# Mutating a nanobody against a Flavobacterium PadR regulator

The target is a PadR family transcriptional regulator from Flavobacterium, possibly a single domain of it.

Target sequence: MKPEEIISWIFLALGISSKNEAVGYERISQIADGINHAIPTHKEIQFSINWLISKNLVSKNDKKYSLSENGKILFSKSEIKSQILLSLWKELEHEIKLLNSDIA

Starting nanobody (both chains are numbered sequentially): QVQLVESGGGLVQAEGSLRLSCLVSGDTSNIVYMGWYRQAPGKQREFVARIFMGVYLDYADSVRGRFTISKDNSKKTLYLQMGSLQPEDTAVYYCRLGSYGSYWGQGTQVTVSS

Co-folded model of the target and the binder:
Amino acid sequence: MKPEEIISWIFLALGISSKNEAVGYERISQIADGINHAIPTHKEIQFSINWLISKNLVSKNDKKYSLSENGKILFSKSEIKSQILLSLWKELEHEIKLLNSDIA
Amino acid sequence: QVQLVESGGGLVQAEGSLRLSCLVSGDTSNIVYMGWYRQAPGKQREFVARIFMGVYLDYADSVRGRFTISKDNSKKTLYLQMGSLQPEDTAVYYCRLGSYGSYWGQGTQVTVSS
């Protein structure tokens, strides 16, 4: 998988699972596995979370993660376009590619 | 301990309709998705439709617009409404519930004649 596809996968898992409260690594892994039928590696989750924090899309508190205000805005914008799971994942990947391109 | 029992399969003519049911029993507190898969003779099992985290729907491209997944929490039942059936839809249909592990039903046969 390309980096942006991995990051969007983990962002999707976190956005879905953290709507009511911040969640830990195990919950993110469980939801990500449900999305893609593959358990993400520790490296994939850690890389994605670190990138998302660096873009102010994810917040960390006491080993738990949730979307930041900017992350919620991005996620909700994409959710309005589609609540079909795979379409939502592709929309988030598109948004992440735009952010990554702006850095390069 | 989760048990899944499919029903509603059978023989139907092309362009016809069927509704599959999956009765769910046991502890589902950790279930992430509920869905339907199918396996045609000589083919690998393939994804059909799912409800993810009780909210998000997902469909295989081959069934989009023809099939509708739904659930009734009071009856603990997952449904697949299949419309505009074609011979290519002939398969054993399986109910699946997923978490870290997954649970499968025994399957129900759907046969679509021309």
């Amino acid at each position: 998988m390309k980096p942006e596809e991995i990051i969007s996968w983990i962002f999707l898992a976190l956005g879905i699972s953290s709507k009511n409260e911040a969640v830990g690594y195990e919950r993110i892994s469980q939801i990500a596995d449900g999305i893609n039928h593959a358990i993400p590696t520790h490296k994939e989750i850690q890389f994605s979370i670190n990138w998302l924090i660096s873009k102010n899309l994810v917040s960390k508190n006491d080993k738990k993660y949730s979307l930041s205000e900017n992350g919620k805005i991005l996620f909700s914008k994409s959710e309005i376009k589609s609540q079909i799971l795979l379409s939502l994942w592709k929309e988030l990947e598109h948004e992440i590619k735009l952010l990554n391109s702006d850095i390069a | 301990q989760v048990q899944l029992v499919e029903s509603g399969g059978g023989l139907v003519q092309a362009e016809g309709s069927l509704r599959l049911s999956c009765l769910v029993s046991g502890d589902t507190s950790n279930i992430v998705y509920m869905g339907w898969y199918r396996q045609a003779p000589g083919k690998q099992r393939e994804f059909v439709a799912r409800i993810f985290m009780g909210v998000y729907l997902d469909y295989a491209d081959s069934v989009r617009g023809r099939f509708t997944i739904s659930k009734d929490n009071s009856k603990k039942t997952l449904y697949l409404q299949m419309g505009s059936l074609q011979p290519e839809d002939t398969a054993v249909y399986y109910c699946r519930l997923g978490s870290y592990g997954s649970y499968w039903g025994q399957g129900t046969q759907v046969t679509v004649s021309s």

All structures and binding changes here come from a computational model's assessment of each variant, not from experiment.

## 1. D58F

The starting nanobody, our first reference, has no reliable docked position, so its CDR2 residue Asp58 has no known partner. With phenylalanine there, predicted binding is reduced. The mutant is not confidently placed either, leaving no contacts to explain the result.

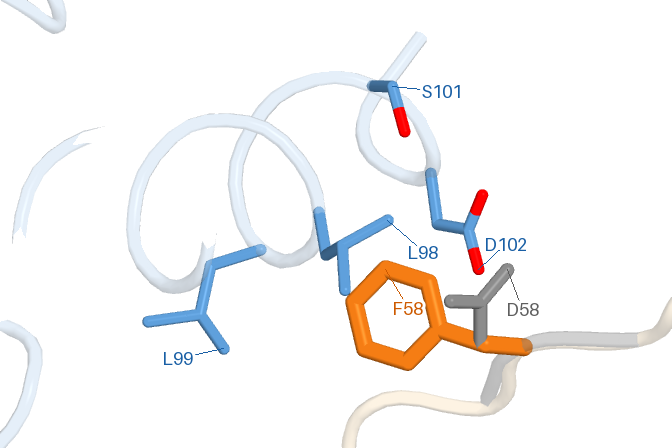
D58F near target Leu98, Leu99, Ser101 and Asp102, with the old binder overlaid on the new pose (old side chain gray, new orange, target residues blue). Each close-up shows one of several predicted models, with close polar atoms joined by dashes; the discussion ignores those that don't recur across predictions.

## 2. G98K

Gly98, in CDR3, has neither a side chain nor assignable contacts. Predicted affinity increases with lysine, and this mutant becomes the reference. Lys98 forms a salt bridge with target Asp33, which probably helps fix the nanobody in one orientation.

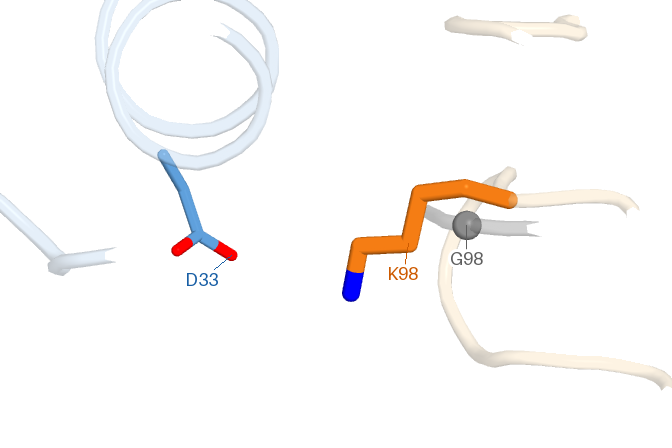
G98K beside target Asp33.

## 3. Y56I/S99Y

In CDR2, Tyr56 lies against target Ile16, Glu79, Gln83, Leu85 and Leu88 and hydrogen bonds to Glu79. In CDR3, Ser99 just grazes target Gln30. Predicted binding is greatly reduced, and the pose becomes uncertain. Losing the well-packed ring is a plausible cause, though added bulk at 99 could contribute.

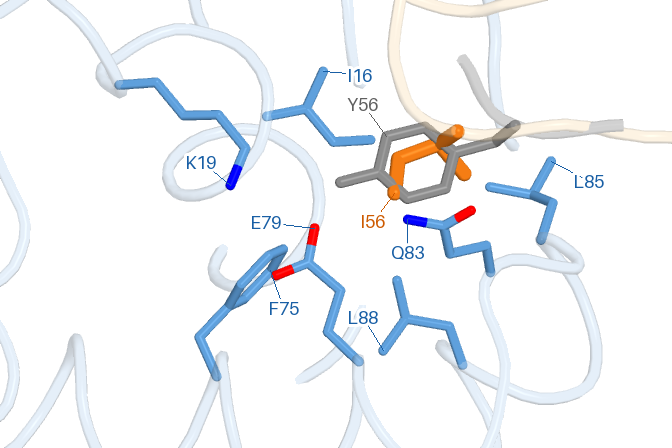
Y56I among target Ile16, Glu79, Gln83, Leu85 and Leu88.

## 4. V32T/R50S/D58E

Val32 of CDR1 rests on target Gln30 and Ile31. In CDR2, Arg50 hydrogen bonds to the backbone of target Gly34 and Ile35, and Asp58 touches target Leu85. The trio is predicted to destabilize the complex severely, and no dependable pose remains. Serine is probably too short to replace arginine's bonds, but the three effects cannot be separated.

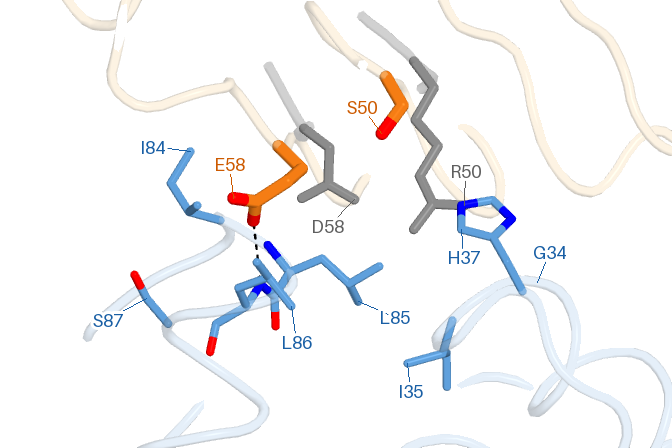
D58E and R50S near target Gly34, Ile35 and Leu85.

## 5. Y59N

Tyr59 of CDR2 makes no lasting contact with the target. Asparagine improves predicted binding and is carried forward. It makes no steady contact either, and the salt bridge from Lys98 to target Asp33 disappears, so the contacts do not account for the gain.

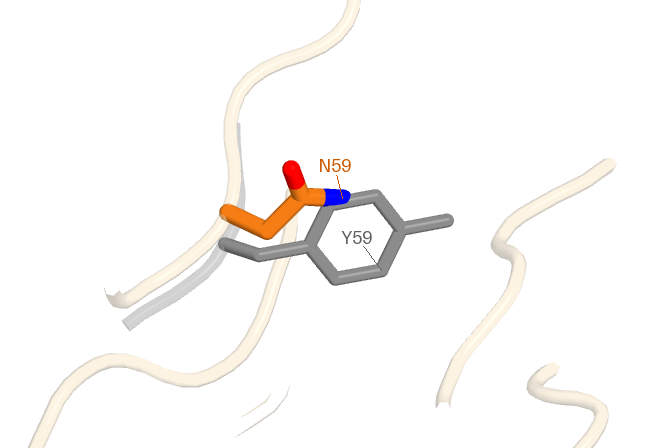
Y59N, with no target residue close enough to draw.

## 6. Y33R

Tyr33, in CDR1, sits against target Gly34. Predicted affinity decreases sharply with arginine, and the model cannot settle on a pose. A long, positively charged side chain may fit poorly so close to the target's helix.

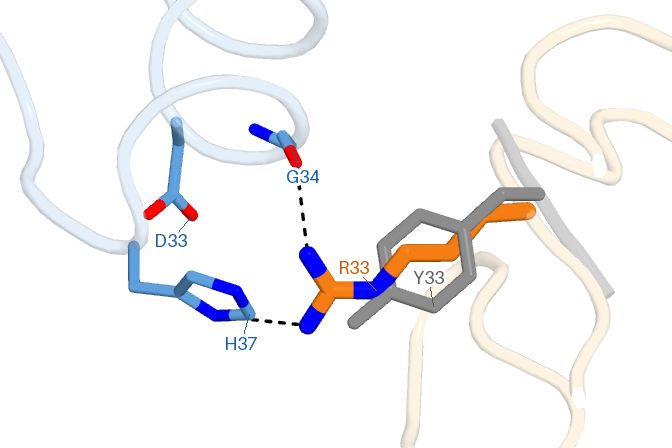
Y33R near target Asp33, Gly34 and His37.

## 7. Y56N/L57R

Tyr56 occupies the patch around target Ile16, Leu85 and Leu88, while its neighbor Leu57 makes backbone-to-backbone hydrogen bonds with target Gln83 and Leu85. Predicted binding is much reduced, with no trustworthy pose. Small, polar asparagine likely covers that greasy patch poorly, and arginine may disturb the backbone pairing.

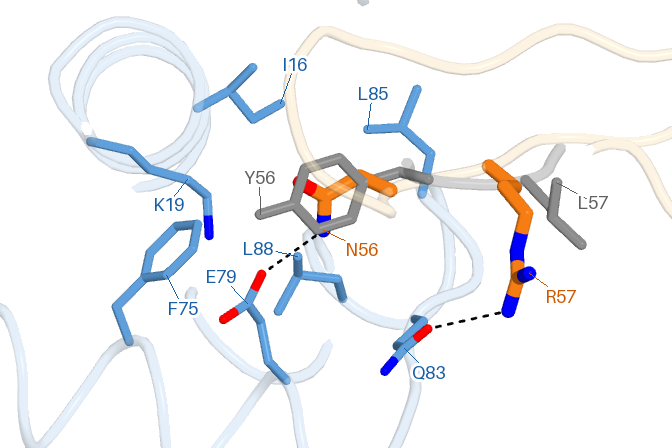
Y56N and L57R near target Ile16, Glu79, Gln83, Leu85 and Leu88.

## 8. I31L/R50N/F52Y

The nanobody's Ile31 (CDR1) brushes target Arg27, and Arg50 bonds to the backbone of target Gly34 and Ile35. Phe52 (CDR2) nestles among target Ile16, Ile31, Gly34, Ile35 and Leu85. Together the mutations cause a large decrease in predicted affinity and leave the docking unresolved. Either a shorter residue at 50 or a hydroxyl in nonpolar surroundings at 52 could be responsible.

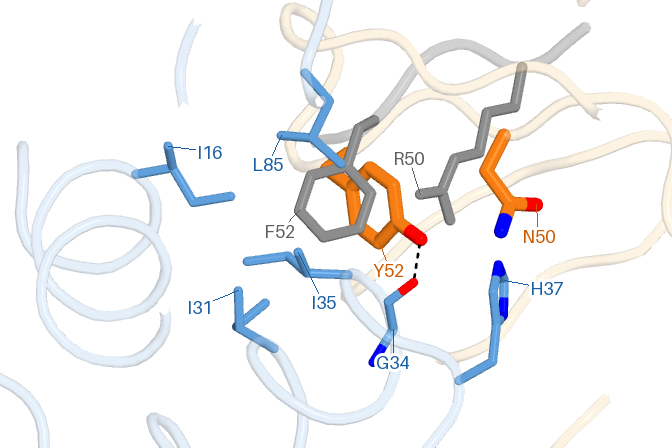
F52Y and R50N near target Ile16, Ile31, Gly34, Ile35 and Leu85.

## 9. Y56F

This mutation removes only the hydroxyl of Tyr56, its hydrogen-bonding link to target Glu79. It is predicted to destabilize the complex strongly, and confidence in the pose is lost. With the loop as it stands, that bond seems to matter beyond the ring's packing.

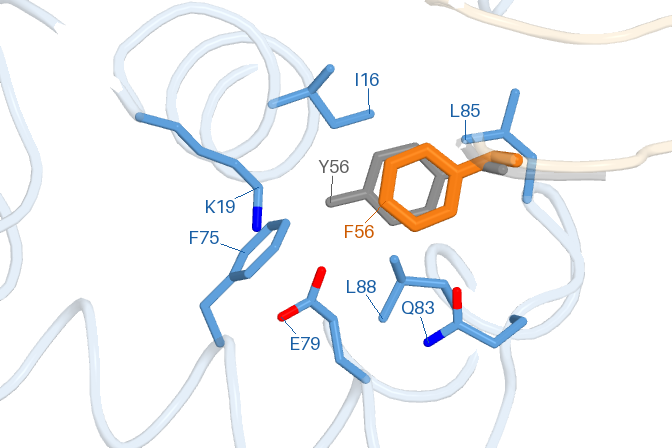
Y56F near target Ile16, Glu79, Leu85 and Leu88.

## 10. Y56M/L57V

Tyr56 supplies its ring and its bond to target Glu79, and Leu57 pairs with the backbone of target Gln83 and Leu85. Predicted binding falls steeply, and the mutant has no clear placement. Both replacements are hydrophobic, which suggests that greasiness alone is not enough in this stretch.

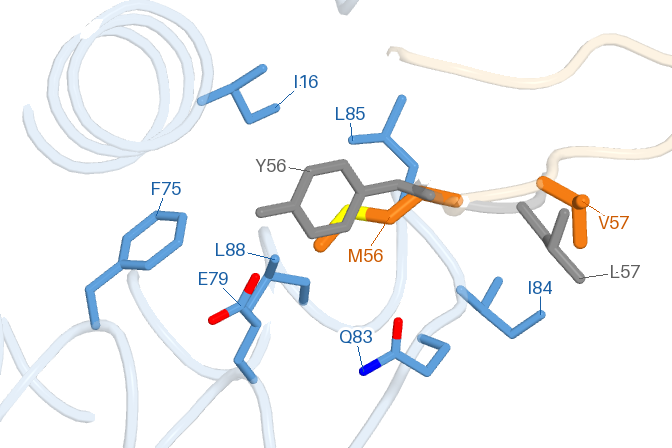
Y56M and L57V near target Ile16, Glu79, Gln83 and Leu85.

## 11. F52I

Phe52 spans target Ile16, Ile31, Gly34, Ile35 and Leu85. With isoleucine, predicted affinity decreases greatly and no convincing pose emerges. A shorter, branched side chain probably cannot fill the space that the flat ring covers.

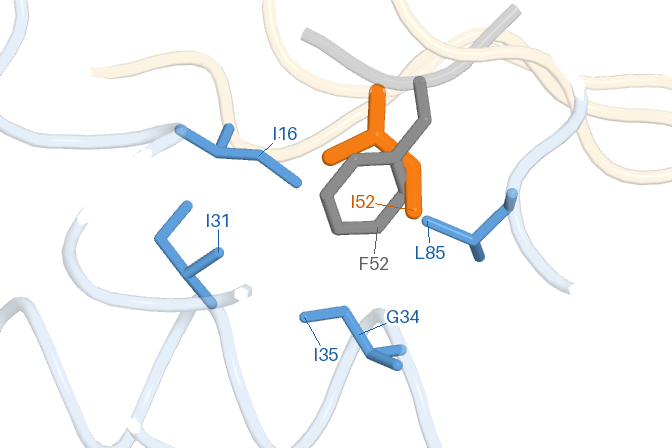
F52I among target Ile16, Ile31, Gly34, Ile35 and Leu85.

## 12. G54E/V55G/Y56F

In CDR2, Gly54 has no steady partner, Val55 skims target Gln83, and Tyr56 holds its usual patch and bond to target Glu79. Predicted binding is greatly improved, making this the new reference.

Glu54 touches target Ser17 and forms a salt bridge with Arg27, while Gly55 makes no stable contact. Phe56 packs against target Ile16, Phe75, Leu85 and Leu88. The nanobody's Ile31 gains a backbone hydrogen bond to target Arg27, Asp58 bonds to the backbone of target Leu85, and framework Asp61 meets target Ile84. Phe52 loses target Gly34 and Ile35, and Met53 loses target Ile16.

Y56F alone lowered predicted binding, so context matters. The salt bridge and a flexible glycine may reseat the loop so that the ring no longer needs a hydroxyl.

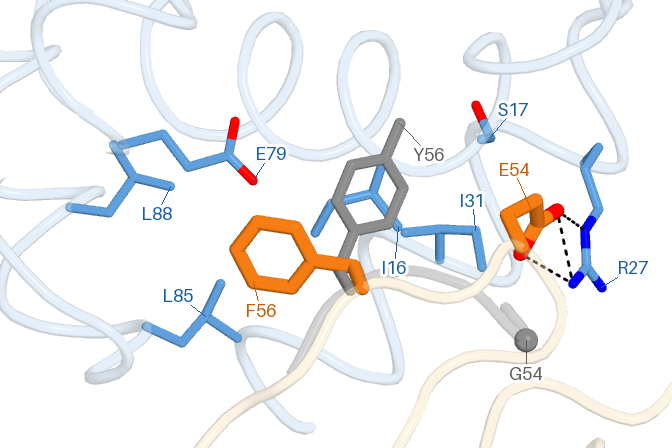
Y56F and G54E near target Ile16, Ser17, Arg27 and Leu85, with the old binder overlaid on the new pose.

## 13. F56Y

Phe56 now contacts target Ile16, Phe75, Leu85 and Leu88. Restoring its hydroxyl reduces predicted binding substantially. Tyr56 hydrogen bonds to target Lys19 and Glu79 but leaves Phe75. Although Arg50, Phe52 and Leu57 each regain a contact, Phe52 loses target Ile31, Glu54 loses Ser17 and Asp61 loses Ile84. The hydroxyl appears to draw the reshaped loop into a poorer fit, so extra hydrogen bonds need not help.

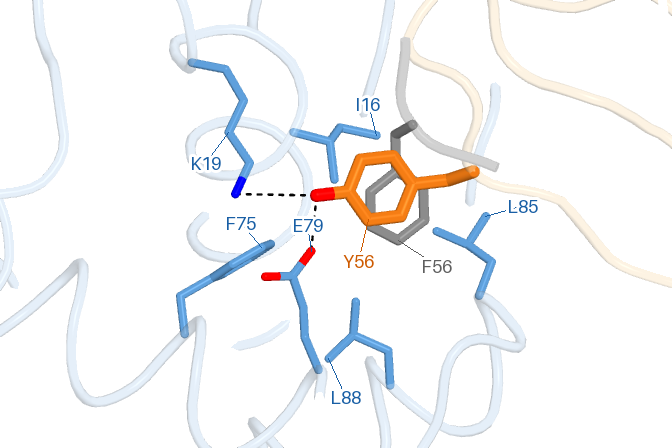
F56Y near target Lys19, Phe75, Glu79 and Leu88.

## 14. R50T

Arg50 donates a hydrogen bond to the backbone of target Gly34. Threonine brings a large drop in predicted affinity and an uncertain pose. This single mutation isolates position 50: as with serine and asparagine, the replacement probably lacks the reach to make that bond.

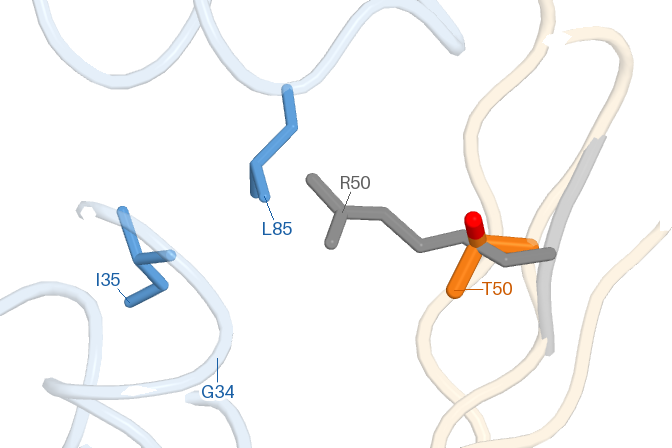
R50T near target Gly34, Ile35 and Leu85, with the mutant overlaid on the earlier pose.

## 15. Y33S/Y100S

Tyr33 leans on target Gly34. Tyr100, in CDR3, hydrogen bonds to target Glu26 and Gln30 and packs against the latter. Predicted binding is essentially unchanged, and the reference stays. Neither serine keeps a steady contact, so both rings seem dispensable here. The trouble with Y33R may therefore have been what arginine added.

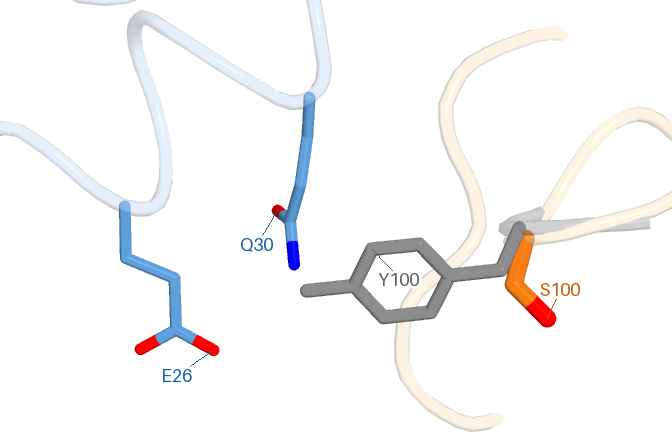
Y100S beside target Glu26 and Gln30.

## 16. N59D

Asn59 now lightly touches target Gln83 and Ile84. Aspartate is predicted to destabilize the complex considerably. It keeps only a faint contact with Ile84, and Phe56 loses target Phe75. A second negative charge beside the nanobody's Asp58 might shift the loop, though such small contact changes explain little.

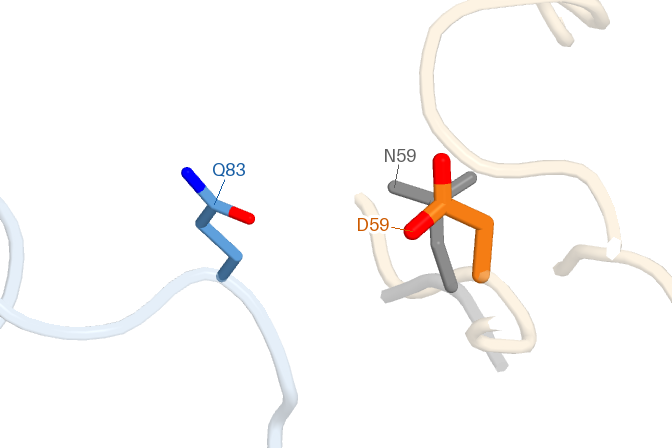
N59D beside target Gln83.

## 17. V32L

Val32 fits against target Gln30 and Ile31. Leucine reduces predicted binding markedly, and the pose is no longer reliable. The spot probably suits a compact hydrophobic residue, with little room for an extra carbon.

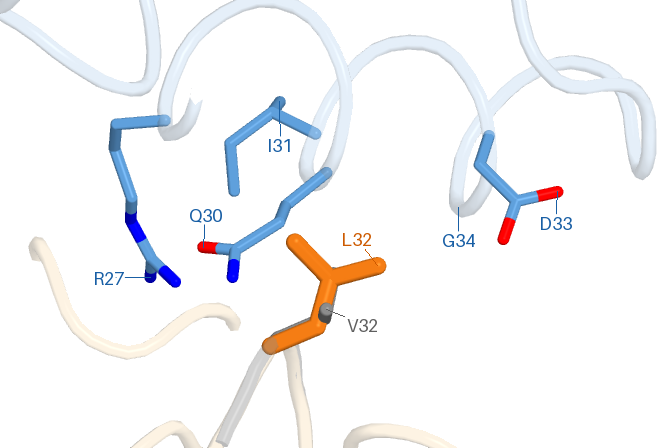
V32L near target Gln30 and Ile31, with the mutant overlaid on the earlier pose.

## 18. M34L/K98H

Met34 of CDR1 has no steady target contact, and Lys98 again forms a salt bridge with target Asp33 in this reference. Predicted affinity increases, and both mutations are kept. His98 hydrogen bonds to target Asp33 and packs against His37, while Leu34 still has no steady partner. Tyr33 gains a hydrogen bond to target His37, Arg50 regains the backbone of target Ile35, and Phe52 returns to target Gly34. Histidine's mix of polarity and flat surface may suit this site, but Leu34 could be helping indirectly.

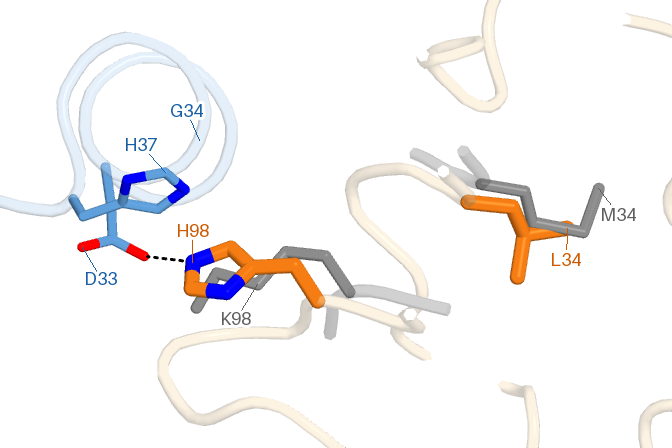
K98H and M34L near target Asp33, Gly34 and His37.

## 19. N30L/D58L

Asn30 of CDR1 barely reaches target Gln30. Asp58 touches target Leu85 and hydrogen bonds to its backbone. Predicted binding is sharply reduced, and no firm pose survives. Leucine's side chain cannot make the bond that Asp58 did, a likely cost, although N30L is not tested separately.

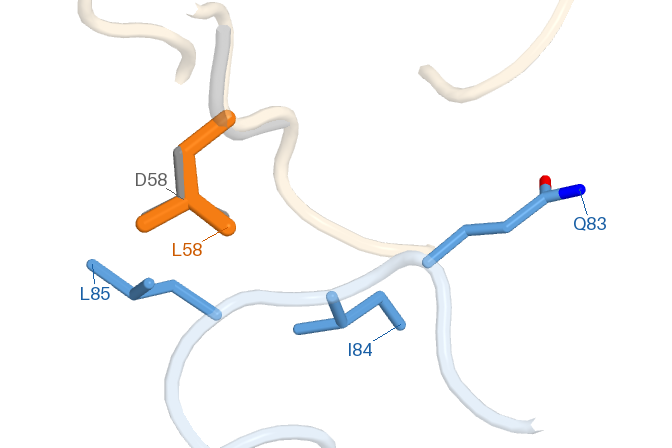
D58L near target Gln83, Ile84 and Leu85, with the mutant overlaid on the earlier pose.

## The final design and what the target wants

The best design is mutant 18, which differs from the start by M34L/G54E/V55G/Y56F/Y59N/G98H. It has a confidently modelled interface and far better predicted binding than the starting nanobody.

Final sequence: QVQLVESGGGLVQAEGSLRLSCLVSGDTSNIVYLGWYRQAPGKQREFVARIFMEGFLDNADSVRGRFTISKDNSKKTLYLQMGSLQPEDTAVYYCRLHSYGSYWGQGTQVTVSS

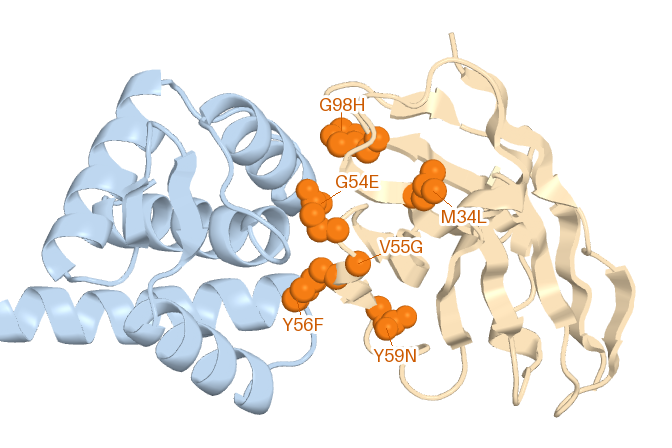
The final complex, with the target pale blue, the nanobody pale orange and side chains that differ from the start as orange spheres.

The predictions favor a hydrophobic center built from two CDR2 rings: Phe52 against target Ile16, Ile31, Gly34 and Leu85, and Phe56 against target Ile16, Phe75, Leu85 and Leu88. Phenylalanine is preferred at 56 when Glu54 and Gly55 accompany it, and tyrosine in the original loop. Compact Val32 adds packing on target Gln30 and Ile31.

Around this center, they favor polar side chains that reach specific partners: Arg50 to the backbone of target Gly34 and Ile35, Glu54 to target Arg27, Asp58 to the backbone of target Leu85, and lysine or histidine at 98 to target Asp33. Neutral asparagine does best among the residues tried at 59. Tyr33 and Tyr100 touch the target but seemed to contribute little when replaced together.

The predictions argue against shortening Arg50, removing the ring at 52 or 56, enlarging Val32, and placing arginine at 33 or aspartate at 59. Replacing Asp58 also looks unfavorable, though that evidence comes mostly from combined mutations.